Side-chain variation in a nanobody against the chaperone PapD

The surface covered by the nanobody studied here consists mostly of β-strands, on which aliphatic side chains lie among polar and charged ones. It belongs to the P pilus assembly chaperone PapD from Comamonadaceae. All structures were predicted, and every binding outcome was inferred from them without measurement.

Target sequence, possibly a single domain: MRSSLIAIAVAISACTTASATSSISFEADGYLLDVTVGDDSRPSIAALSFGMPGGKQSVVIPMRHIKVEAFDTQQKVLLLRFINPGDSTLPKDFILSVRNDAGVLTIDGKSSSGRFSWGV

Starting nanobody: EVQLVESGGGLVQPGGSLRLSCAASGFIFDLSLMSWVRQAPGKGLEWVATILPITGKTDYVDSVKGRFTISRDNAKKSLYLQMNSLRAEDTAVYYCAKFLGLDGNFEYRGQGTLVTVSS

Modelled complex:
Amino acid sequence: MRSSLIAIAVAISACTTASATSSISFEADGYLLDVTVGDDSRPSIAALSFGMPGGKQSVVIPMRHIKVEAFDTQQKVLLLRFINPGDSTLPKDFILSVRNDAGVLTIDGKSSSGRFSWGV
Amino acid sequence: EVQLVESGGGLVQPGGSLRLSCAASGFIFDLSLMSWVRQAPGKGLEWVATILPITGKTDYVDSVKGRFTISRDNAKKSLYLQMNSLRAEDTAVYYCAKFLGLDGNFEYRGQGTLVTVSS
């Protein structure tokens, strides 16, 4: 009984609405990364959810372990890195590189190329 | 298929310079982390340098800082290593490597190019 991969409708529950939040996503080879963009005068990443191939549930990656090397919504670039602090409940170290609608996720000695959605 | 082809190795005297090149194909080079690694005779692989995609930030093993410079040309899908002030301990086969996980694993590497630093 294999459930098909669920098309992720990122339902951003209205946490407090100071203004609109965007969600952006990457999917490749069964990995799923959902990125919540904060709403302020400078774009920032507020949350990251990470889903493994064949995994049952996504995990929320603590932002204190994420280094955002580049993020520019006008130039459509994203470069972020996660370094696991020794927590076995979190995924292995990874890097996500994005330009326009193309992304590369590098994790566990392998890379996966896929499409990146900027959320409209 | 991923292909990485290194070139530019040779015999050089201590204090000399070489520039290594790596031609890449079969993957999204512009979004990939690229590294140089080396293997000295009778030794294991040693990471030498890394260059990030997008920002172009670099990092080096301490023994080569200030002497080696990693660079990339995304239009040519090429990776380079400028090696100056070469020393005998730099003698190794140098490999261009596609991605290293932050844990040091390589997805792919080429066949390598030999650098010999000898009087």

Residues are numbered sequentially along each chain, without an antibody scheme, and belong to the nanobody unless assigned to the target. Each step was compared with the reference, the best design up to that point.

In the first step, L31Q and P53H were checked in silico and looked like a large downgrade. Leu31 in CDR1 had packed against target Ser97 to Arg99 and Ala102 to Val104, with a backbone hydrogen bond to Ser97, whereas Pro53 in CDR2 only grazed the surface. The variant could not be placed reliably, perhaps because glutamine was too polar for the leucine's site.

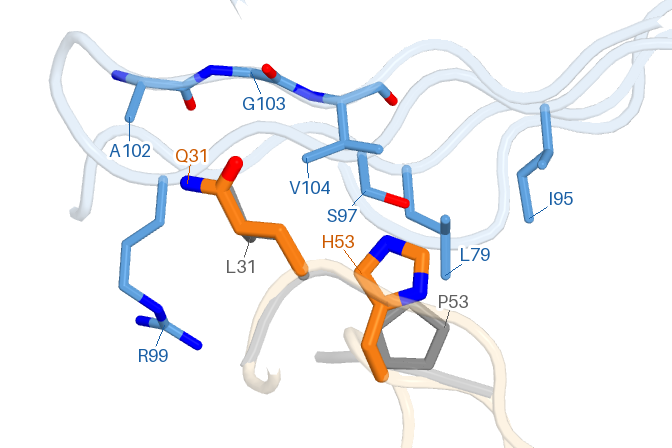
L31Q and P53H on the earlier pose near target Leu79, Ser97 and Val104, with old side chains gray, new ones orange and target residues blue. Each close-up shows one of several predicted models, with close polar atoms joined by dashes; the text counts only contacts that most of the models share.

With I54S and K98F, modelled binding moved sharply downward. Ile54 had rested on target Leu79 and Ser97, and Lys98 had hydrogen-bonded to target Ser111. Serine offers less packing surface and a phenyl ring cannot make that bond, but no dependable pose emerged to show which mattered.

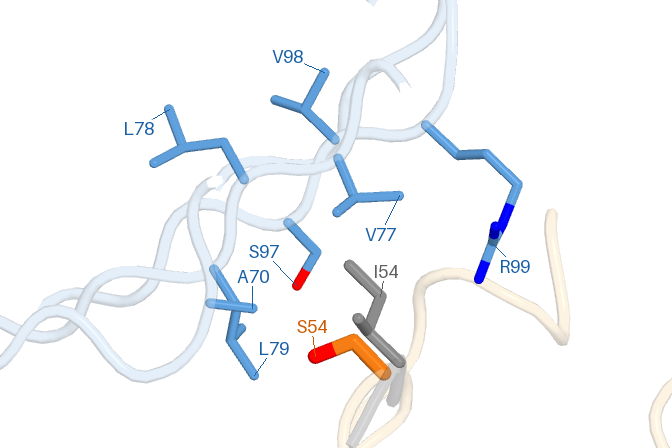
I54S on the earlier pose, near target Val77, Leu79 and Ser97.

The L31W and E107T variant had a far looser predicted grip. Its position was uncertain, but tryptophan may have crowded the Leu31 site, and threonine may have fallen short of target Lys110 and Ser111, which Glu107 had reached.

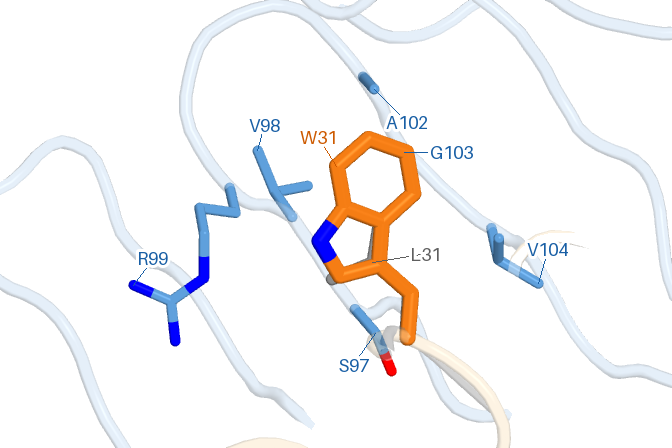
L31W on the earlier pose, near target Ser97, Arg99 and Val104.

Pairing L31Q with E107D severely impaired predicted binding, again leaving no reliable pose. Aspartate kept the charge while shortening the reach. The recurrence of L31Q cast suspicion on it, although it was never tested alone.

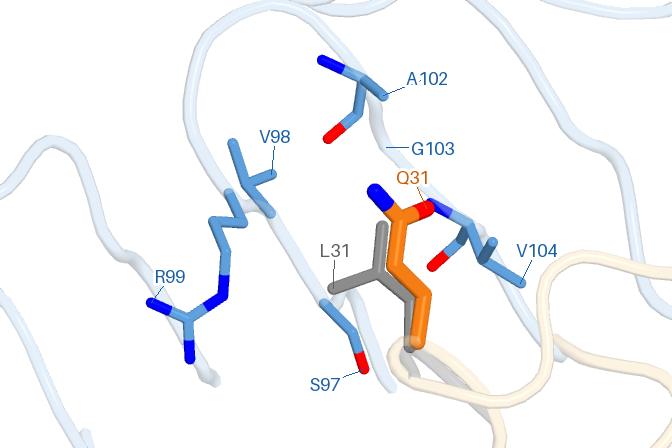
L31Q on the earlier pose, near target Val98, Ala102 and Gly103.

The L33P, F99S and D103R variant was predicted to be a stronger binder and became the reference. Pro33 only brushed target Ile95, where leucine had packed, Ser99 stayed marginal to target Thr106, and Arg103 had no steady partner. Elsewhere Thr55 gained packing on target Leu79, while Lys57 approached the like-charged target Arg81. These contacts did not readily explain the gain.

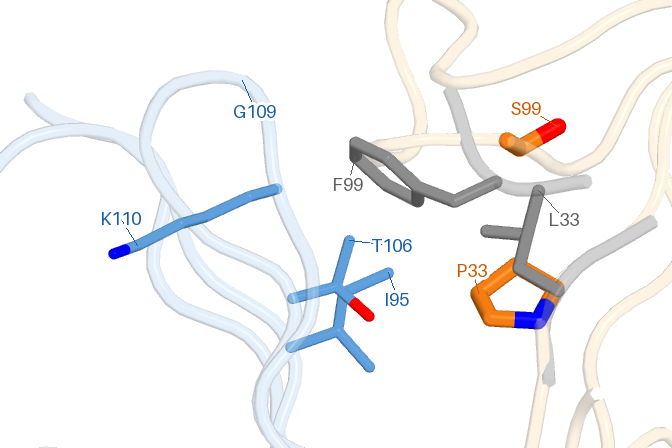
L33P and F99S with target Ile95 and Thr106.

Next S99V and F106Y were evaluated; they helped computed binding and were carried forward. Val99 still hardly touched target Thr106, and neither aromatic residue at 106 made a lasting contact. Leu102 gained packing on target Ile83, while the two contacts acquired in the previous step disappeared, as did the bond from Glu107 to the target Ser111 backbone. An indirect effect on the shape of CDR3 was plausible.

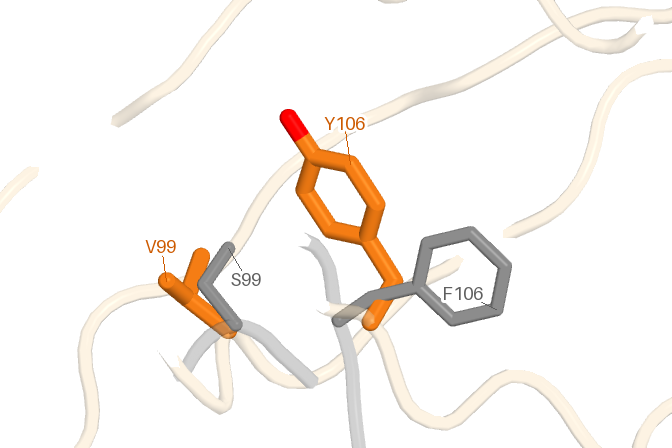
S99V and F106Y, with no target residue near enough to draw.

Checked in silico, P33L with T55V looked like an upgrade and gave the next reference. The restored Leu33 packed on target Ile95 again, Val55 lay against target Glu69 as threonine had, and Pro53 settled onto target Leu79. Fuller nonpolar packing probably helped, though neither mutation could be credited alone.

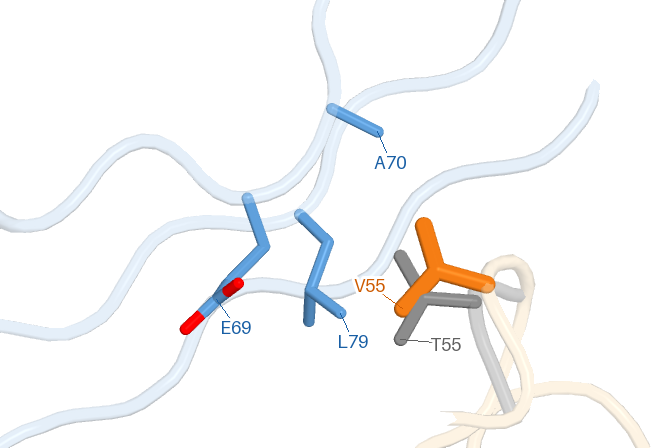
T55V with target Glu69, Ala70 and Leu79.

After P53A, L102I and R103E, modelled binding fell steeply. Ala53 largely withdrew from target Leu79, whereas Ile102 kept the leucine's contacts with target Arg81, Ile83 and Ile95 and added Asp93. In the reference, Arg103 by now formed a salt bridge with target Asp93 and a hydrogen bond to the target Asn84 backbone. Glutamate made neither, as would be expected of an acid facing another acid.

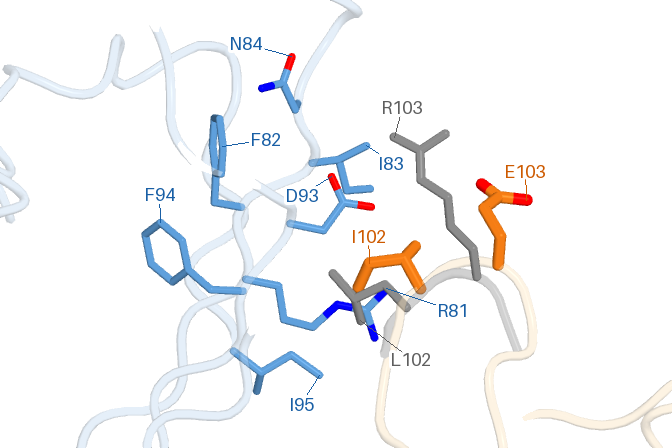
L102I and R103E with target Arg81, Ile83, Asn84, Asp93 and Ile95.

The L52D, L102D and E107R variant was predicted to hold the target far more loosely and had no trustworthy pose. Leu52 had packed on target Glu69 and Leu79, and Glu107 on target Gly109. The aspartates put charge where leucines had covered largely nonpolar surface, and Asp52 may also have repelled target Glu69.

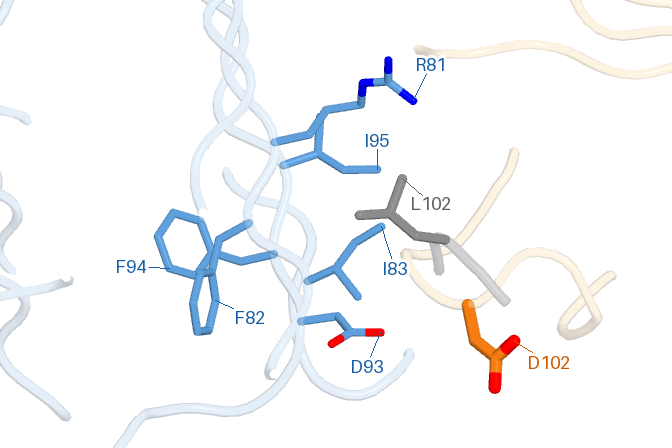
L102D on the earlier pose, near target Arg81, Ile83 and Ile95.

With I54L and R103K, predicted binding was impaired, though less drastically. Leu54 kept the isoleucine's contact with target Val77 and added Ser97 and Arg99, but Lys103 scarcely reached target Asp93, and Leu100 left target Thr106. Positive charge alone seemed not to replace arginine's longer reach and multiple hydrogen-bond donors.

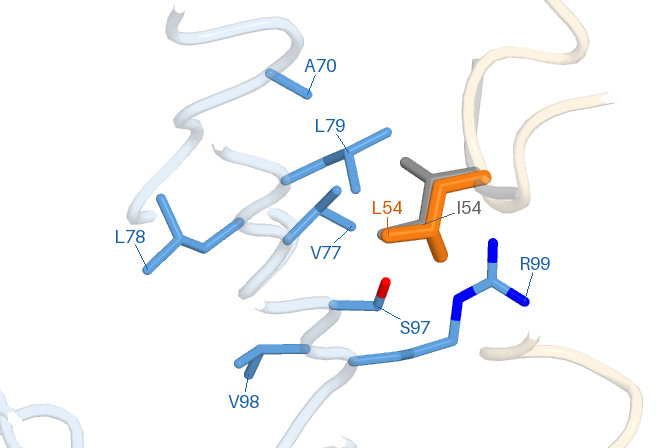
I54L with target Val77, Ser97 and Arg99.

The L52K and L102A variant was computed to be a much weaker binder than the reference. Lys52 formed a salt bridge with target Glu69 but lay near the positive target Arg81, while the small Ala102 lost the leucine's packing. The pose shifted, drawing Leu31 off target Arg99 and Pro53 off target Leu79. The new ion pair apparently could not offset these losses.

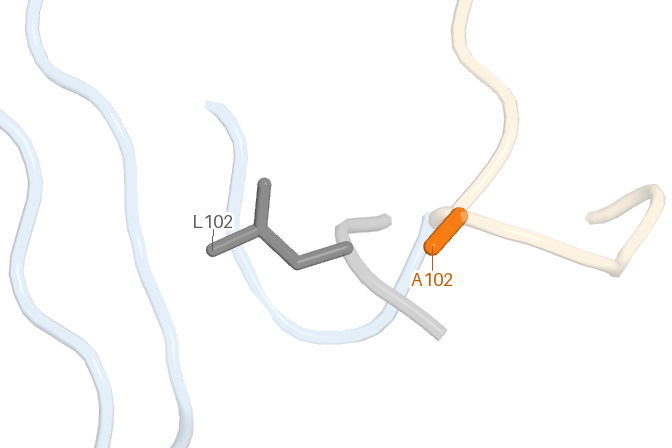
L102A, with the old binder laid onto the new pose and no target residue near enough to draw.

On evaluation, L31F with G101L badly hurt predicted binding. Phe31 kept the backbone hydrogen bond and most of the packing but lost target Val98. Leu101 reached target Asp108, where glycine had only skimmed target Thr106. The ring may have fitted poorly, or CDR3 may have needed glycine's flexibility.

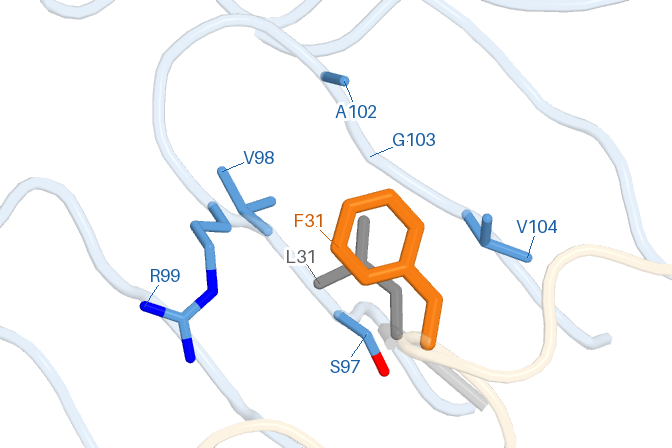
L31F with target Ser97, Val98, Arg99 and Val104.

In silico, I28V with K57R made little difference, and the reference was retained. Val28 still packed on target Val104. Arg57 gained a salt bridge with target Glu69 but exchanged one like-charged target neighbour, Lys67, for another, Arg81, and Leu100 lost target Thr106. Gains and losses may have cancelled.

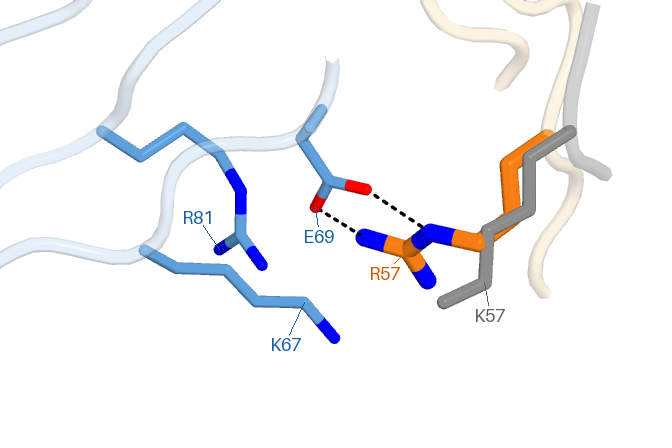
K57R with target Lys67, Glu69 and Arg81.

Following L100H and L102W, modelled binding dropped far below the reference. His100 preserved the contacts with target Thr106 and Gly109, but Trp102 kept only target Arg81, losing Ile83 and Ile95. Pro53 and Ile54 lost their packing and Arg103 its bond to target Asn84, although Glu107 bonded to target Ser111. The indole was possibly too bulky for the site.

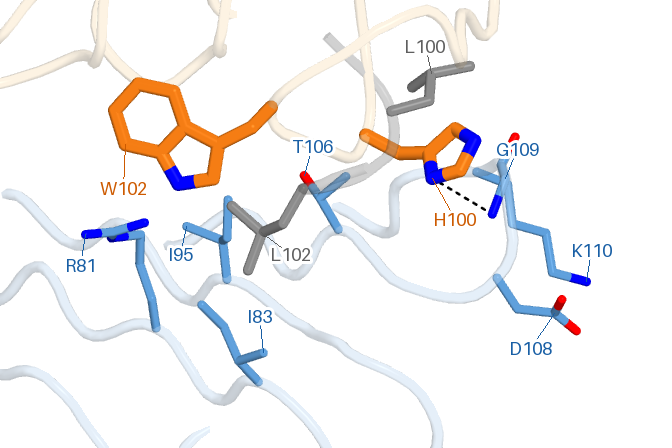
L102W and L100H with target Arg81, Ile83, Ile95, Thr106 and Gly109.

The predicted grip of the I28L and V99I variant was much looser. Residue 28 still packed on target Val104 and residue 99 still grazed target Thr106, so local contacts did not explain the result. CDR2 contacts did rearrange: Leu52, Pro53 and Ile54 lost target Glu69, Leu79 and Val77 respectively, while Ile54 gained target Ser97 and Val55 gained target Leu79.

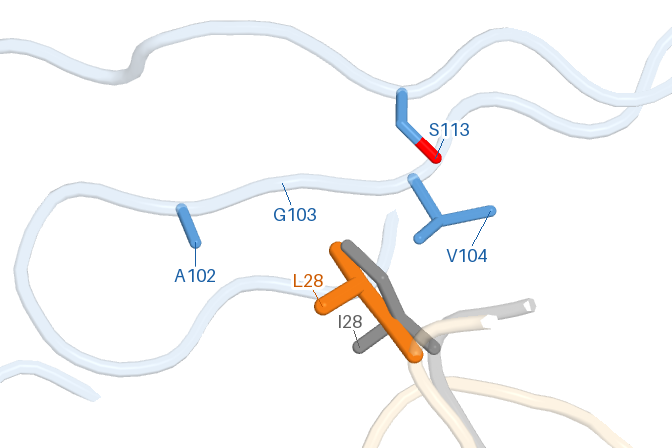
I28L with target Ala102, Val104 and Ser113.

Together, I28W, L31Y and L52G left computed binding heavily impaired, with no credible pose. Large rings replaced the aliphatic residues that had shared target Val104, probably crowding it, and glycine removed the side chain that had met target Glu69 and Leu79.

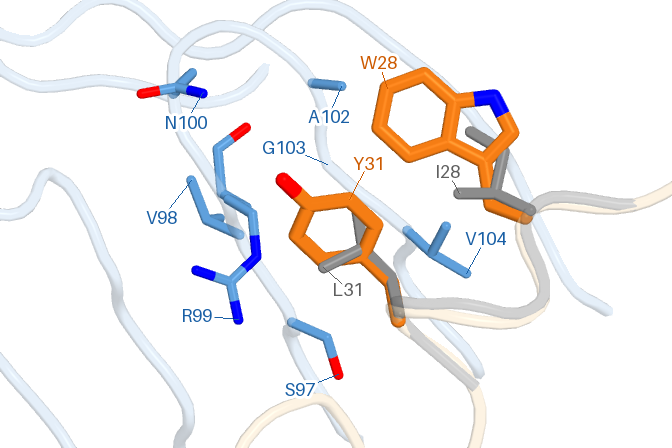
L31Y and I28W on the earlier pose, near target Ser97, Arg99 and Val104.

The P53Y, I54Y and L100Q variant was a far weaker predicted binder and could not be positioned with confidence. The tyrosines may have been too large for the contacts with target Leu79 and Val77, and glutamine may have served less well than leucine against target Thr106 and Gly109.

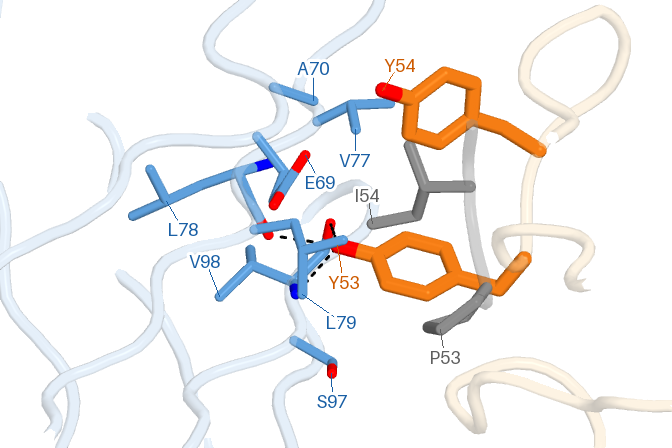
P53Y and I54Y with target Glu69, Val77 and Leu79.

When evaluated, L31H, I54E and G101E greatly hurt predicted binding. No reliable pose remained, so the cause could only be inferred: polar or charged groups, which are costly to bury, had replaced the leucine beside target Val98, the isoleucine on target Val77 and a flexible glycine.

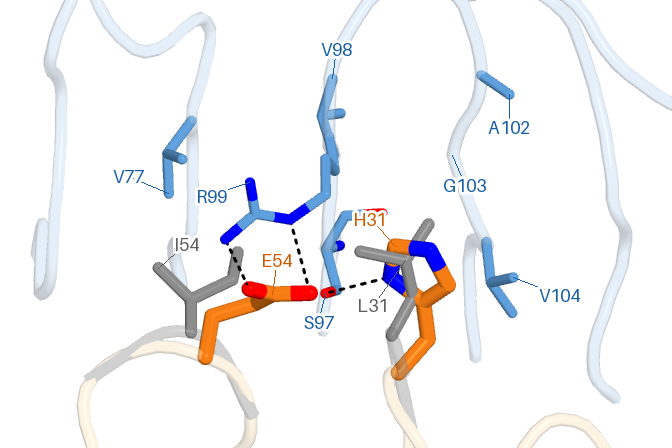
L31H and I54E on the earlier pose, near target Val77, Ser97 and Val104.

The best design overall was the reference set at the seventh step. It differed from the start by T55V, F99V, D103R and F106Y, had a confidently modelled interface, and was predicted to bind far better.

Final sequence: EVQLVESGGGLVQPGGSLRLSCAASGFIFDLSLMSWVRQAPGKGLEWVATILPIVGKTDYVDSVKGRFTISRDNAKKSLYLQMNSLRAEDTAVYYCAKVLGLRGNYEYRGQGTLVTVSS

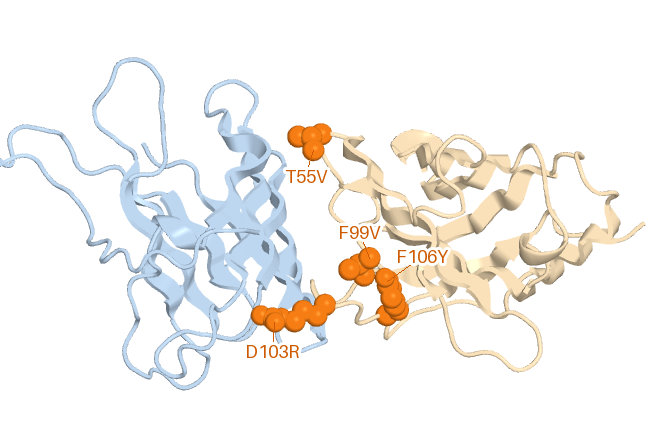
The final complex, with the target pale blue, the nanobody pale orange and side chains that differ from the start as orange spheres.

Taken together, the predictions favored medium-sized aliphatic side chains across the target's strands. In CDR1 these were Ile28 on target Val104, Leu31 between target Ser97 and Val104, and Leu33 on target Ile95. In CDR2, Leu52, Pro53, Ile54 and Val55 covered target Glu69, Val77 and Leu79. In CDR3, Leu100 lay on target Thr106 and Gly109, and Leu102 on target Arg81, Ile83 and Ile95, with arginine preferred at 103 to engage target Asp93 and Asn84. Because mutations always came in groups, these individual preferences remain inferences. The predictions disfavored variants with aromatic or polar residues at 31 or 54, charged or very small ones at 52 or 102, tryptophan at 102, an acid at 103 or a replacement for Gly101, and even conservative aliphatic exchanges were not always tolerated.